Design review of a nanobody against a Catalimonadaceae response regulator

The target was a response regulator from Catalimonadaceae, possibly a single domain of it.

Target sequence: MHQVNILLVDDHQIIRDGIKLMLQSCDFINIAEEASNVTEALQVLERSSDIGMVISDISLPREDGFELLRAVKKNYDDVRFLFLSMYIEEQYALQAVEHGADGYLPKDVSVNALIGAIKTIREGDICYDKKISDLIIKAFINKNIRRYGIGESSRSLTKREKEILAQVIDGVSNANIAEKLDISVRTVENHRANILRKVGVKNTAELVRYTLQHDVLN

Starting nanobody, numbered sequentially rather than by an antibody scheme: QVQLQESGGGLVQAGGSLRLSCAASGNTSSIAIMGWYRQAPGKERELVASIIGDGTTAYADSVKGRFTISRDNAKNTVYLQMNSLKPEDTAVYYCAAITIEFVDGLVIIGRRYDYWGQGTQVTVSS

Here is the predicted structure of the unmutated complex.
Amino acid sequence: MHQVNILLVDDHQIIRDGIKLMLQSCDFINIAEEASNVTEALQVLERSSDIGMVISDISLPREDGFELLRAVKKNYDDVRFLFLSMYIEEQYALQAVEHGADGYLPKDVSVNALIGAIKTIREGDICYDKKISDLIIKAFINKNIRRYGIGESSRSLTKREKEILAQVIDGVSNANIAEKLDISVRTVENHRANILRKVGVKNTAELVRYTLQHDVLN
Amino acid sequence: QVQLQESGGGLVQAGGSLRLSCAASGNTSSIAIMGWYRQAPGKERELVASIIGDGTTAYADSVKGRFTISRDNAKNTVYLQMNSLKPEDTAVYYCAAITIEFVDGLVIIGRRYDYWGQGTQVTVSS
Repeated sequence: MHQVNILLVDDHQIIRDGIKLMLQSCDFINIAEEASNVTEALQVLERSSDIGMVISDISLPREDGFELLRAVKKNYDDVRFLFLSMYIEEQYALQAVEHGADGYLPKDVSVNALIGAIKTIREGDICYDKKISDLIIKAFINKNIRRYGIGESSRSLTKREKEILAQVIDGVSNANIAEKLDISVRTVENHRANILRKVGVKNTAELVRYTLQHDVLN
Repeated sequence: QVQLQESGGGLVQAGGSLRLSCAASGNTSSIAIMGWYRQAPGKERELVASIIGDGTTAYADSVKGRFTISRDNAKNTVYLQMNSLKPEDTAVYYCAAITIEFVDGLVIIGRRYDYWGQGTQVTVSS
């Protein structure tokens, strides 16, 4: 089973500790980082390339969890996003679907349901509370073009992808990029493949030539 | 597994009508949403119409009032009645299905389980 590294975001430490305790027996789940607000969460994502999923409260200091969701989807398109909130509210569920959240669950969800949701979302599926299923299905129909036509996000390089591209242009090997950025070589390879696809070129030589002719790093 | 088979495409004059059919087979009990997408040359695929199990429908603005989606549950078949066709309706039309599952008080909507037919060409001449 592939491990998933989670960034847990909630402004109450007792809540974060409770969630860590619920999940401690699950071998494929690792709570790798914690944050108490949007600014801290984004700093973690910038320095920690191995985060595969953010689990966040909606109510955060000064900014809400939707600000974090929008920033994550804009800058870290390979990171999954799960809301875990005290209440399930229809307007928040609609916003979650609109902005591309992968799930929205109540904090009183059972341990087995939370583990199952994390597994489901990691595998690429969407997972929501059953009580709002009809609302979510209808919202999904009405927003389908934007959700399936993700061309804008697939054309824009993420911040991590720009970091990788800068090293590739300097002729740095995958192994040395991995060491410099403290990530696995496989992660570097995946980012390079995504960069080639987004730029629309077939190989590194074409990528370097394209970058010299265009300003893709800014 | 779910398999989808489109039929009913063809060549028609502007202002004419066509009816597309999509038959579903396999594990059809998990299908929650069926719909039609279209892709014109050089353009991205776009949703045309969708229908869910309770009969609720949704339409792209460009086809509202002209296209009608309907479903025959006994045959696991969805239809797209296309009236007042325009040259800009020319595209390959794809049938699609989205599955759902309910587990432990959760609803799971599968992206990996999106199923597509091979497409049927609709050509509207001016």

All structures and binding effects described here were computed, not measured.

The first candidate combined S50Y, V107Q, Y113K and D114L. Binder Ser50 had touched target Ile141, while Val107 paired backbones with target Tyr128 and lay against Ser133. The other two lacked steady contacts. Applied to the starting design, the set was predicted to disfavor binding strongly. No reliable pose emerged, so crowding at 50 and polarity at 107 were only possible causes.

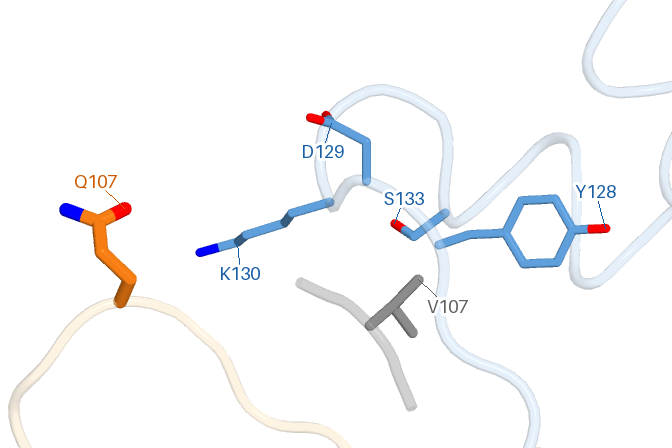
V107Q overlaid on the earlier pose, with the old side chain gray, the new one orange, and target Tyr128, Asp129, Lys130 and Ser133 blue. Each close-up shows one of several predicted models, with close polar atoms joined by dashes; the text goes by what most predictions agree on, which may be fewer bonds.

Next came I52F and G105D. Binder Ile52 had rested on target Lys138 and Ile141, and Gly105 shared a backbone hydrogen bond with target Lys130. The modelled interface was worse than the starting one, and the binder could not be placed with confidence. Either position may have lacked room for a larger residue.

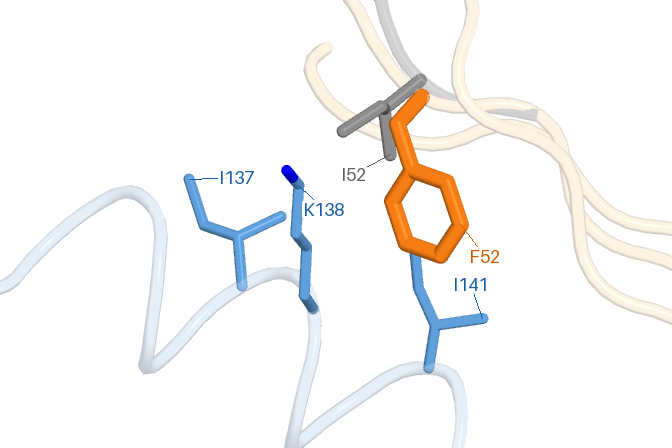
I52F overlaid on the earlier pose, beside target Ile137, Lys138 and Ile141.

G110R and R112N changed CDR3 residues that had grazed target Asp125 and Glu123, respectively. The pair strengthened the predicted interaction and became the current lead. Arg110 formed a salt bridge with target Asp125, while Asn112 had no steady partner. The bridge was a plausible cause, though neither substitution was tested alone.

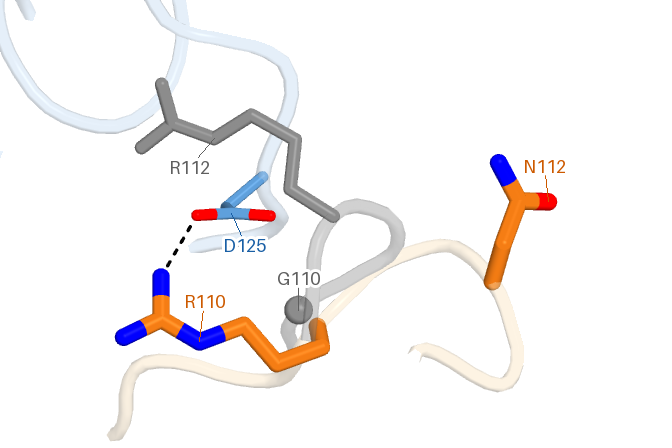
G110R and R112N with target Asp125, the old binder overlaid on the new pose.

V107L and R111Y followed. Val107 had sat against target Tyr128 and Ser133. Arg111 had contacted target Gly124 and Ile126 and bridged to Asp102, close to the like-charged Arg80. Applied to the current lead, the pair favored predicted binding and was kept. Leu107 retained the backbone bond and reached target Ile136, while Tyr111 lay against target Ile126, Phe140 and Arg147. The framework also gained contacts with target Tyr148 and Arg155. Broader nonpolar contact may have helped.

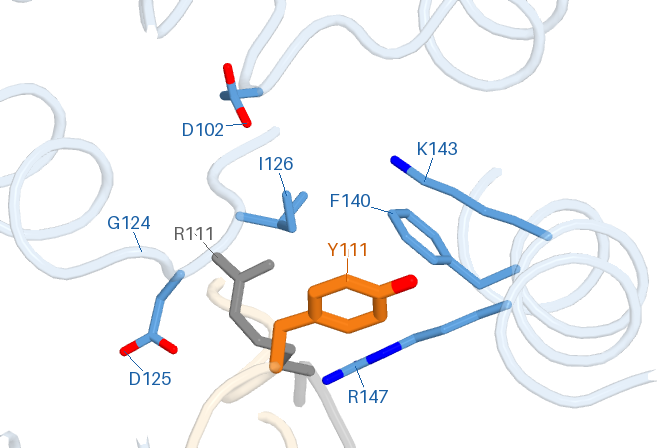
R111Y among target residues including Asp102, Ile126, Phe140 and Arg147.

S30I changed a CDR1 residue with no steady partner, and Y111R removed the ring lying on target Phe140 and Arg147. The computed interface was worse than that of the current lead, which stood. Ile30 found no partner. Arg111 recovered its bridge to target Asp102 but sat near Arg80 again and lost the Phe140 and Arg147 contacts, possibly a poor trade in this setting.

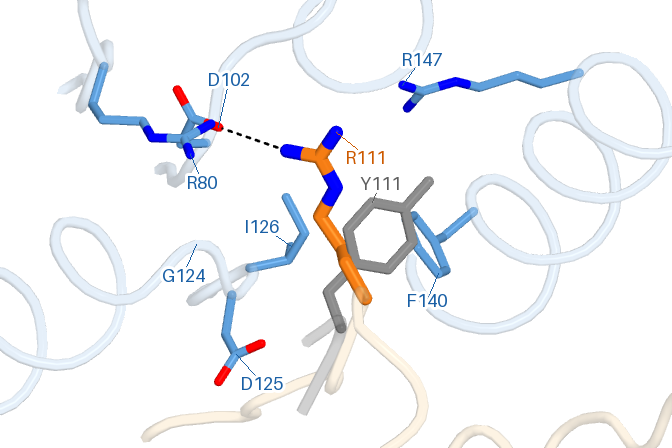
Y111R with target Arg80, Asp102, Ile126, Phe140 and Arg147.

Another candidate joined Y111R to F102Y, V103P and I109L. Binder Phe102 had touched target Lys130 and Ser133, Val103 had no steady contact, and Ile109 lay on target Ile126 and Phe140. Together they strengthened the modelled interaction, and all four were carried forward. Tyr102 stayed on target Lys130, Pro103 remained free, Leu109 kept the backbone bond to target Ile126 and the Phe140 contact, and Arg111 bridged to target Asp102. Since Arg111 also appeared in the preceding loss, the other substitutions probably mattered, perhaps with proline stiffening the loop.

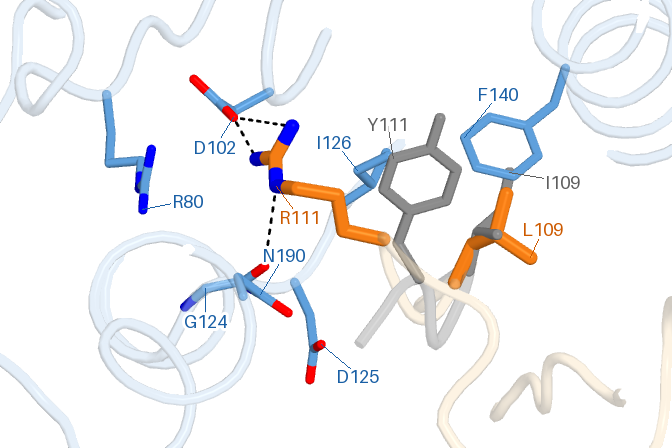
Y111R and I109L with target Arg80, Asp102, Ile126 and Phe140.

S50I, G105S, L109N and Y113L altered residues that had met target Ile141, Lys130, Phe140 and, faintly, Asn144, respectively. The set was predicted to disfavor binding heavily and was dropped. With no dependable pose, the cause was uncertain, although asparagine would be a poor replacement for leucine against an aromatic ring.

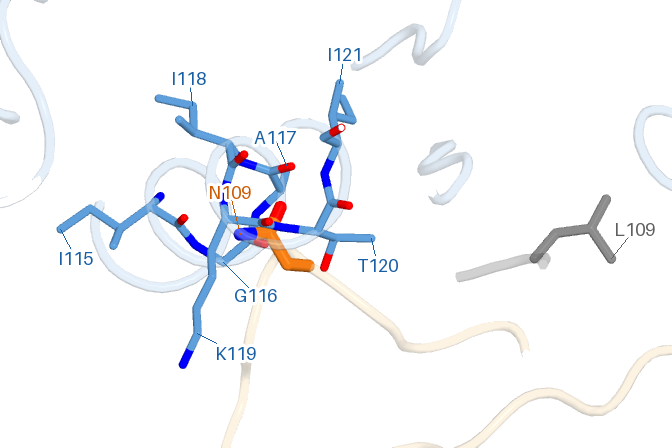
L109N overlaid on the earlier pose, with target residues Ile115 through Ile121.

Y59R and D114L replaced residues that had only brushed target Ile145 and Asn190. The predicted interface was far worse than the current lead's. Arg59 held no steady contact, Leu114 grazed target Gly151, and the binder shifted, separating its Ile33 from target Phe140 and its Leu47 from target Asn144. The original residues may have supported the binding geometry indirectly.

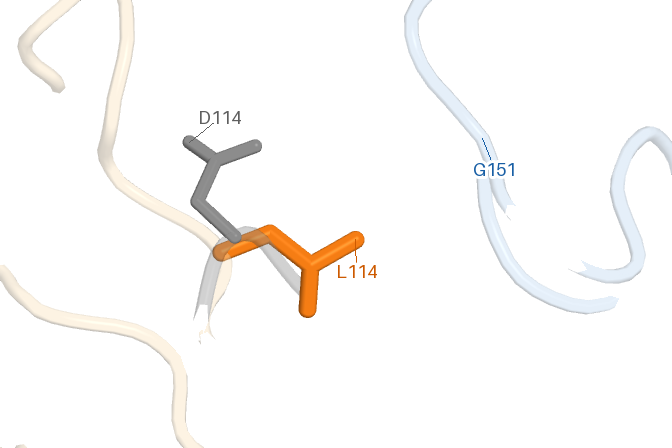
D114L with target Gly151, the old binder overlaid on the new pose.

G53R and Y113F changed a glycine without a steady partner and a tyrosine skimming target Asn144. They left the predicted interaction about the same and were not adopted. Arg53 found no partner and Phe113 still skimmed Asn144, consistent with both being peripheral.

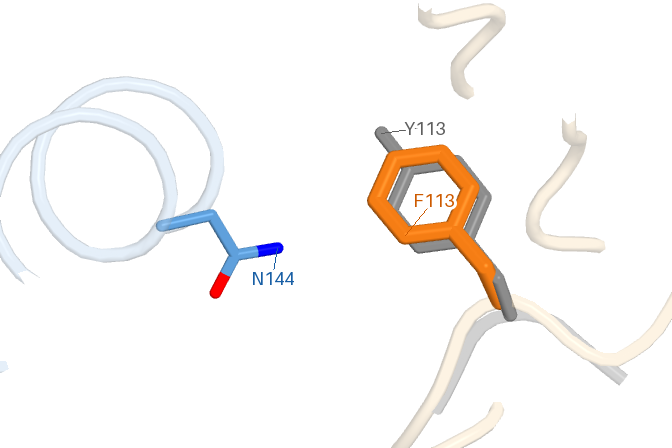
Y113F beside target Asn144.

D54W, Y102E, L107F and R111H came together. Binder Asp54 and Arg111 had formed salt bridges with target Lys138 and Asp102, Tyr102 had touched target Lys130, and Leu107 had nestled among target Tyr128, Ser133, Ile136 and Ile137. The combination strongly disfavored modelled binding and yielded no trustworthy pose. Lost bridges or crowding at 107 could have been responsible.

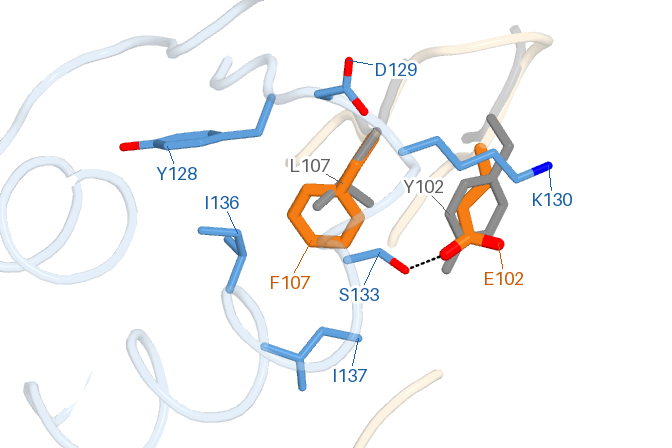
L107F and Y102E with target Tyr128, Lys130, Ser133, Ile136 and Ile137.

D54Q and A58L changed the partner of target Lys138 and an alanine resting on target Ile141 and Ile145. The computed interface fell far below the current lead's. Gln54 lost the bridge, and Leu58 touched the same isoleucines while the binder's Ile33 left target Phe140. The missing charge, the added bulk or both may have unseated the binder.

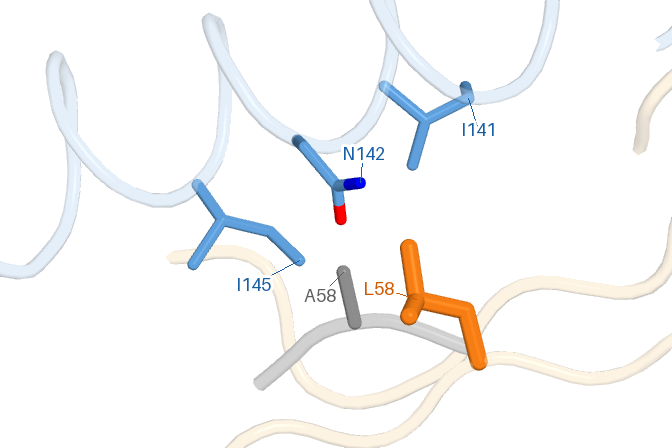
A58L with target Ile141, Asn142 and Ile145.

I100D and Y113F replaced residues in marginal contact with target Ile137 and Asn144. The pair strengthened the predicted interaction and entered the current lead. Both contacts stayed marginal, although binder Leu109 now reached target Ile137. The earlier neutral candidate containing Y113F hinted at a role for Asp100, but the contacts did not clearly explain the gain.

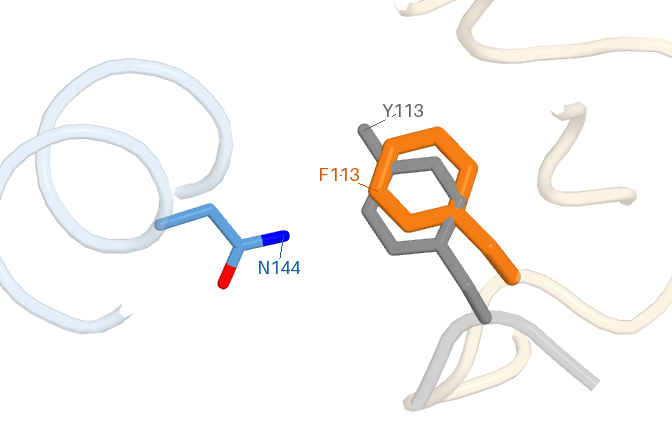
Y113F next to target Asn144.

D54E and I108F enlarged the residue bridging to target Lys138 and one touching target Thr120. They were predicted to disfavor binding sharply and were discarded. Phe108 spread across target Gly116, Ala117, Thr120 and Cys127, but Glu54 lost the bridge despite keeping its charge. Side-chain length may matter at 54, or the ring may have displaced the binder.

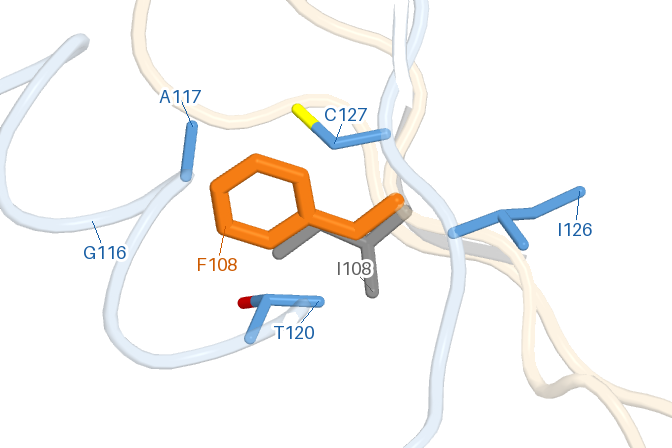
I108F with target Gly116, Ala117, Thr120, Ile126 and Cys127.

I33R, S50G, T57Y and Y102F followed. Binder Ile33 had covered target Ile137, Phe140 and Ile141, the last also touched by Ser50 and faintly by Thr57. Tyr102 had lain on target Lys130 and Ser133. The modelled interface was far worse than the current lead's, with no credible pose. Placing arginine's charge on a hydrophobic patch was one likely problem.

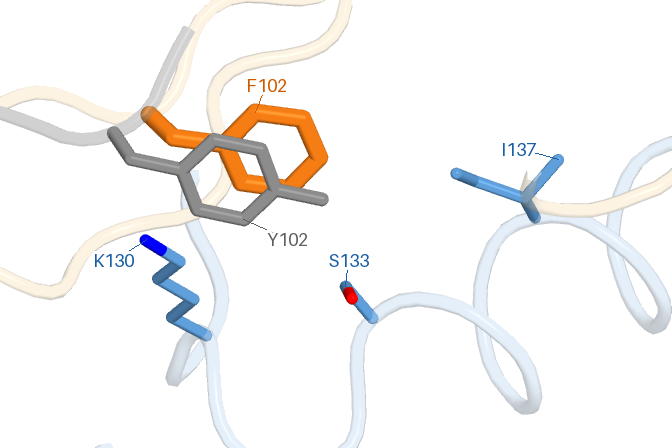
Y102F with target Lys130, Ser133 and Ile137.

T57S and A58L, at positions beside target Ile141, were combined with G105E and L107E, at positions backbone-bonded to target Lys130 and Tyr128. The set greatly weakened the predicted interaction and left the pose unresolved. Glutamate probably suited the largely nonpolar surroundings of 107 poorly, though no substitution was isolated.

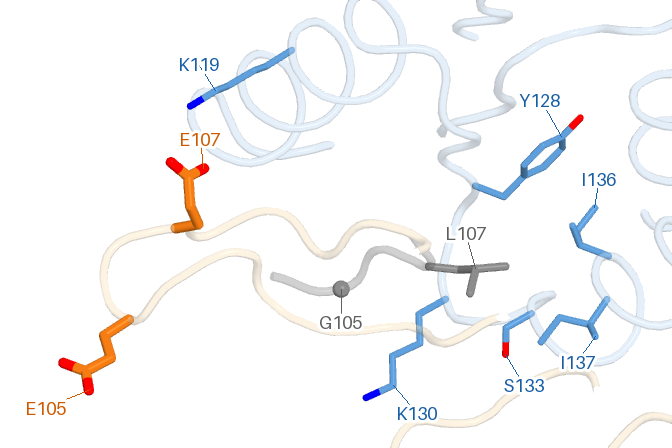
L107E and G105E overlaid on the earlier pose, with target Tyr128, Lys130, Ser133, Ile136 and Ile137.

The best design carried I100D, F102Y, V103P, V107L, I109L, G110R, R112N and Y113F, all in CDR3, and was predicted to bind far better than the start, with a confidently modelled interface.

Final sequence: QVQLQESGGGLVQAGGSLRLSCAASGNTSSIAIMGWYRQAPGKERELVASIIGDGTTAYADSVKGRFTISRDNAKNTVYLQMNSLKPEDTAVYYCAAITDEYPDGLLILRRNFDYWGQGTQVTVSS

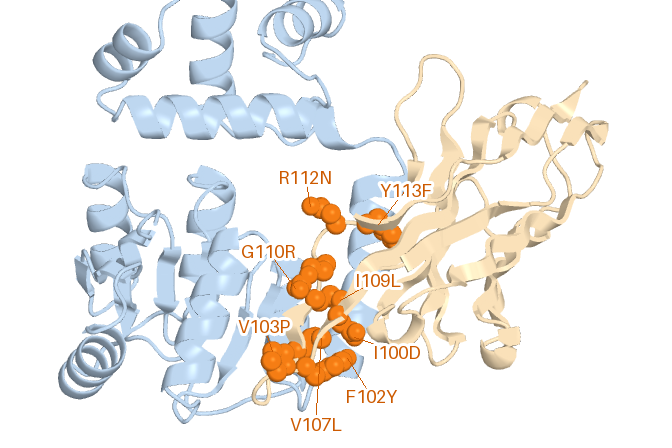
The final complex, with the target pale blue, the binder pale orange and side chains that differ from the start as orange spheres.

Overall, the predictions favored a CDR3 whose backbone at Gly105, Leu107 and Leu109 paired with target Lys130, Tyr128 and Ile126, with aliphatic side chains from 106 through 109. They also favored covering the target's helical patch of Ile137, Phe140, Ile141 and Ile145 with binder Ile33, Leu47, Ile52 and Ile98, alongside small residues at 50 and 58. Around this core, binder Asp54, Arg110 and Arg111 complemented target Lys138, Asp125 and Asp102, although tyrosine also served at 111.

The predictions argued against charged or polar residues at binder positions 33, 107 and 109, extra bulk at 50, 52, 58 and 108, and replacing Asp54, Gly105 or Asp114. Each of these cautions came from substitutions made in combination, so none was established for one position alone.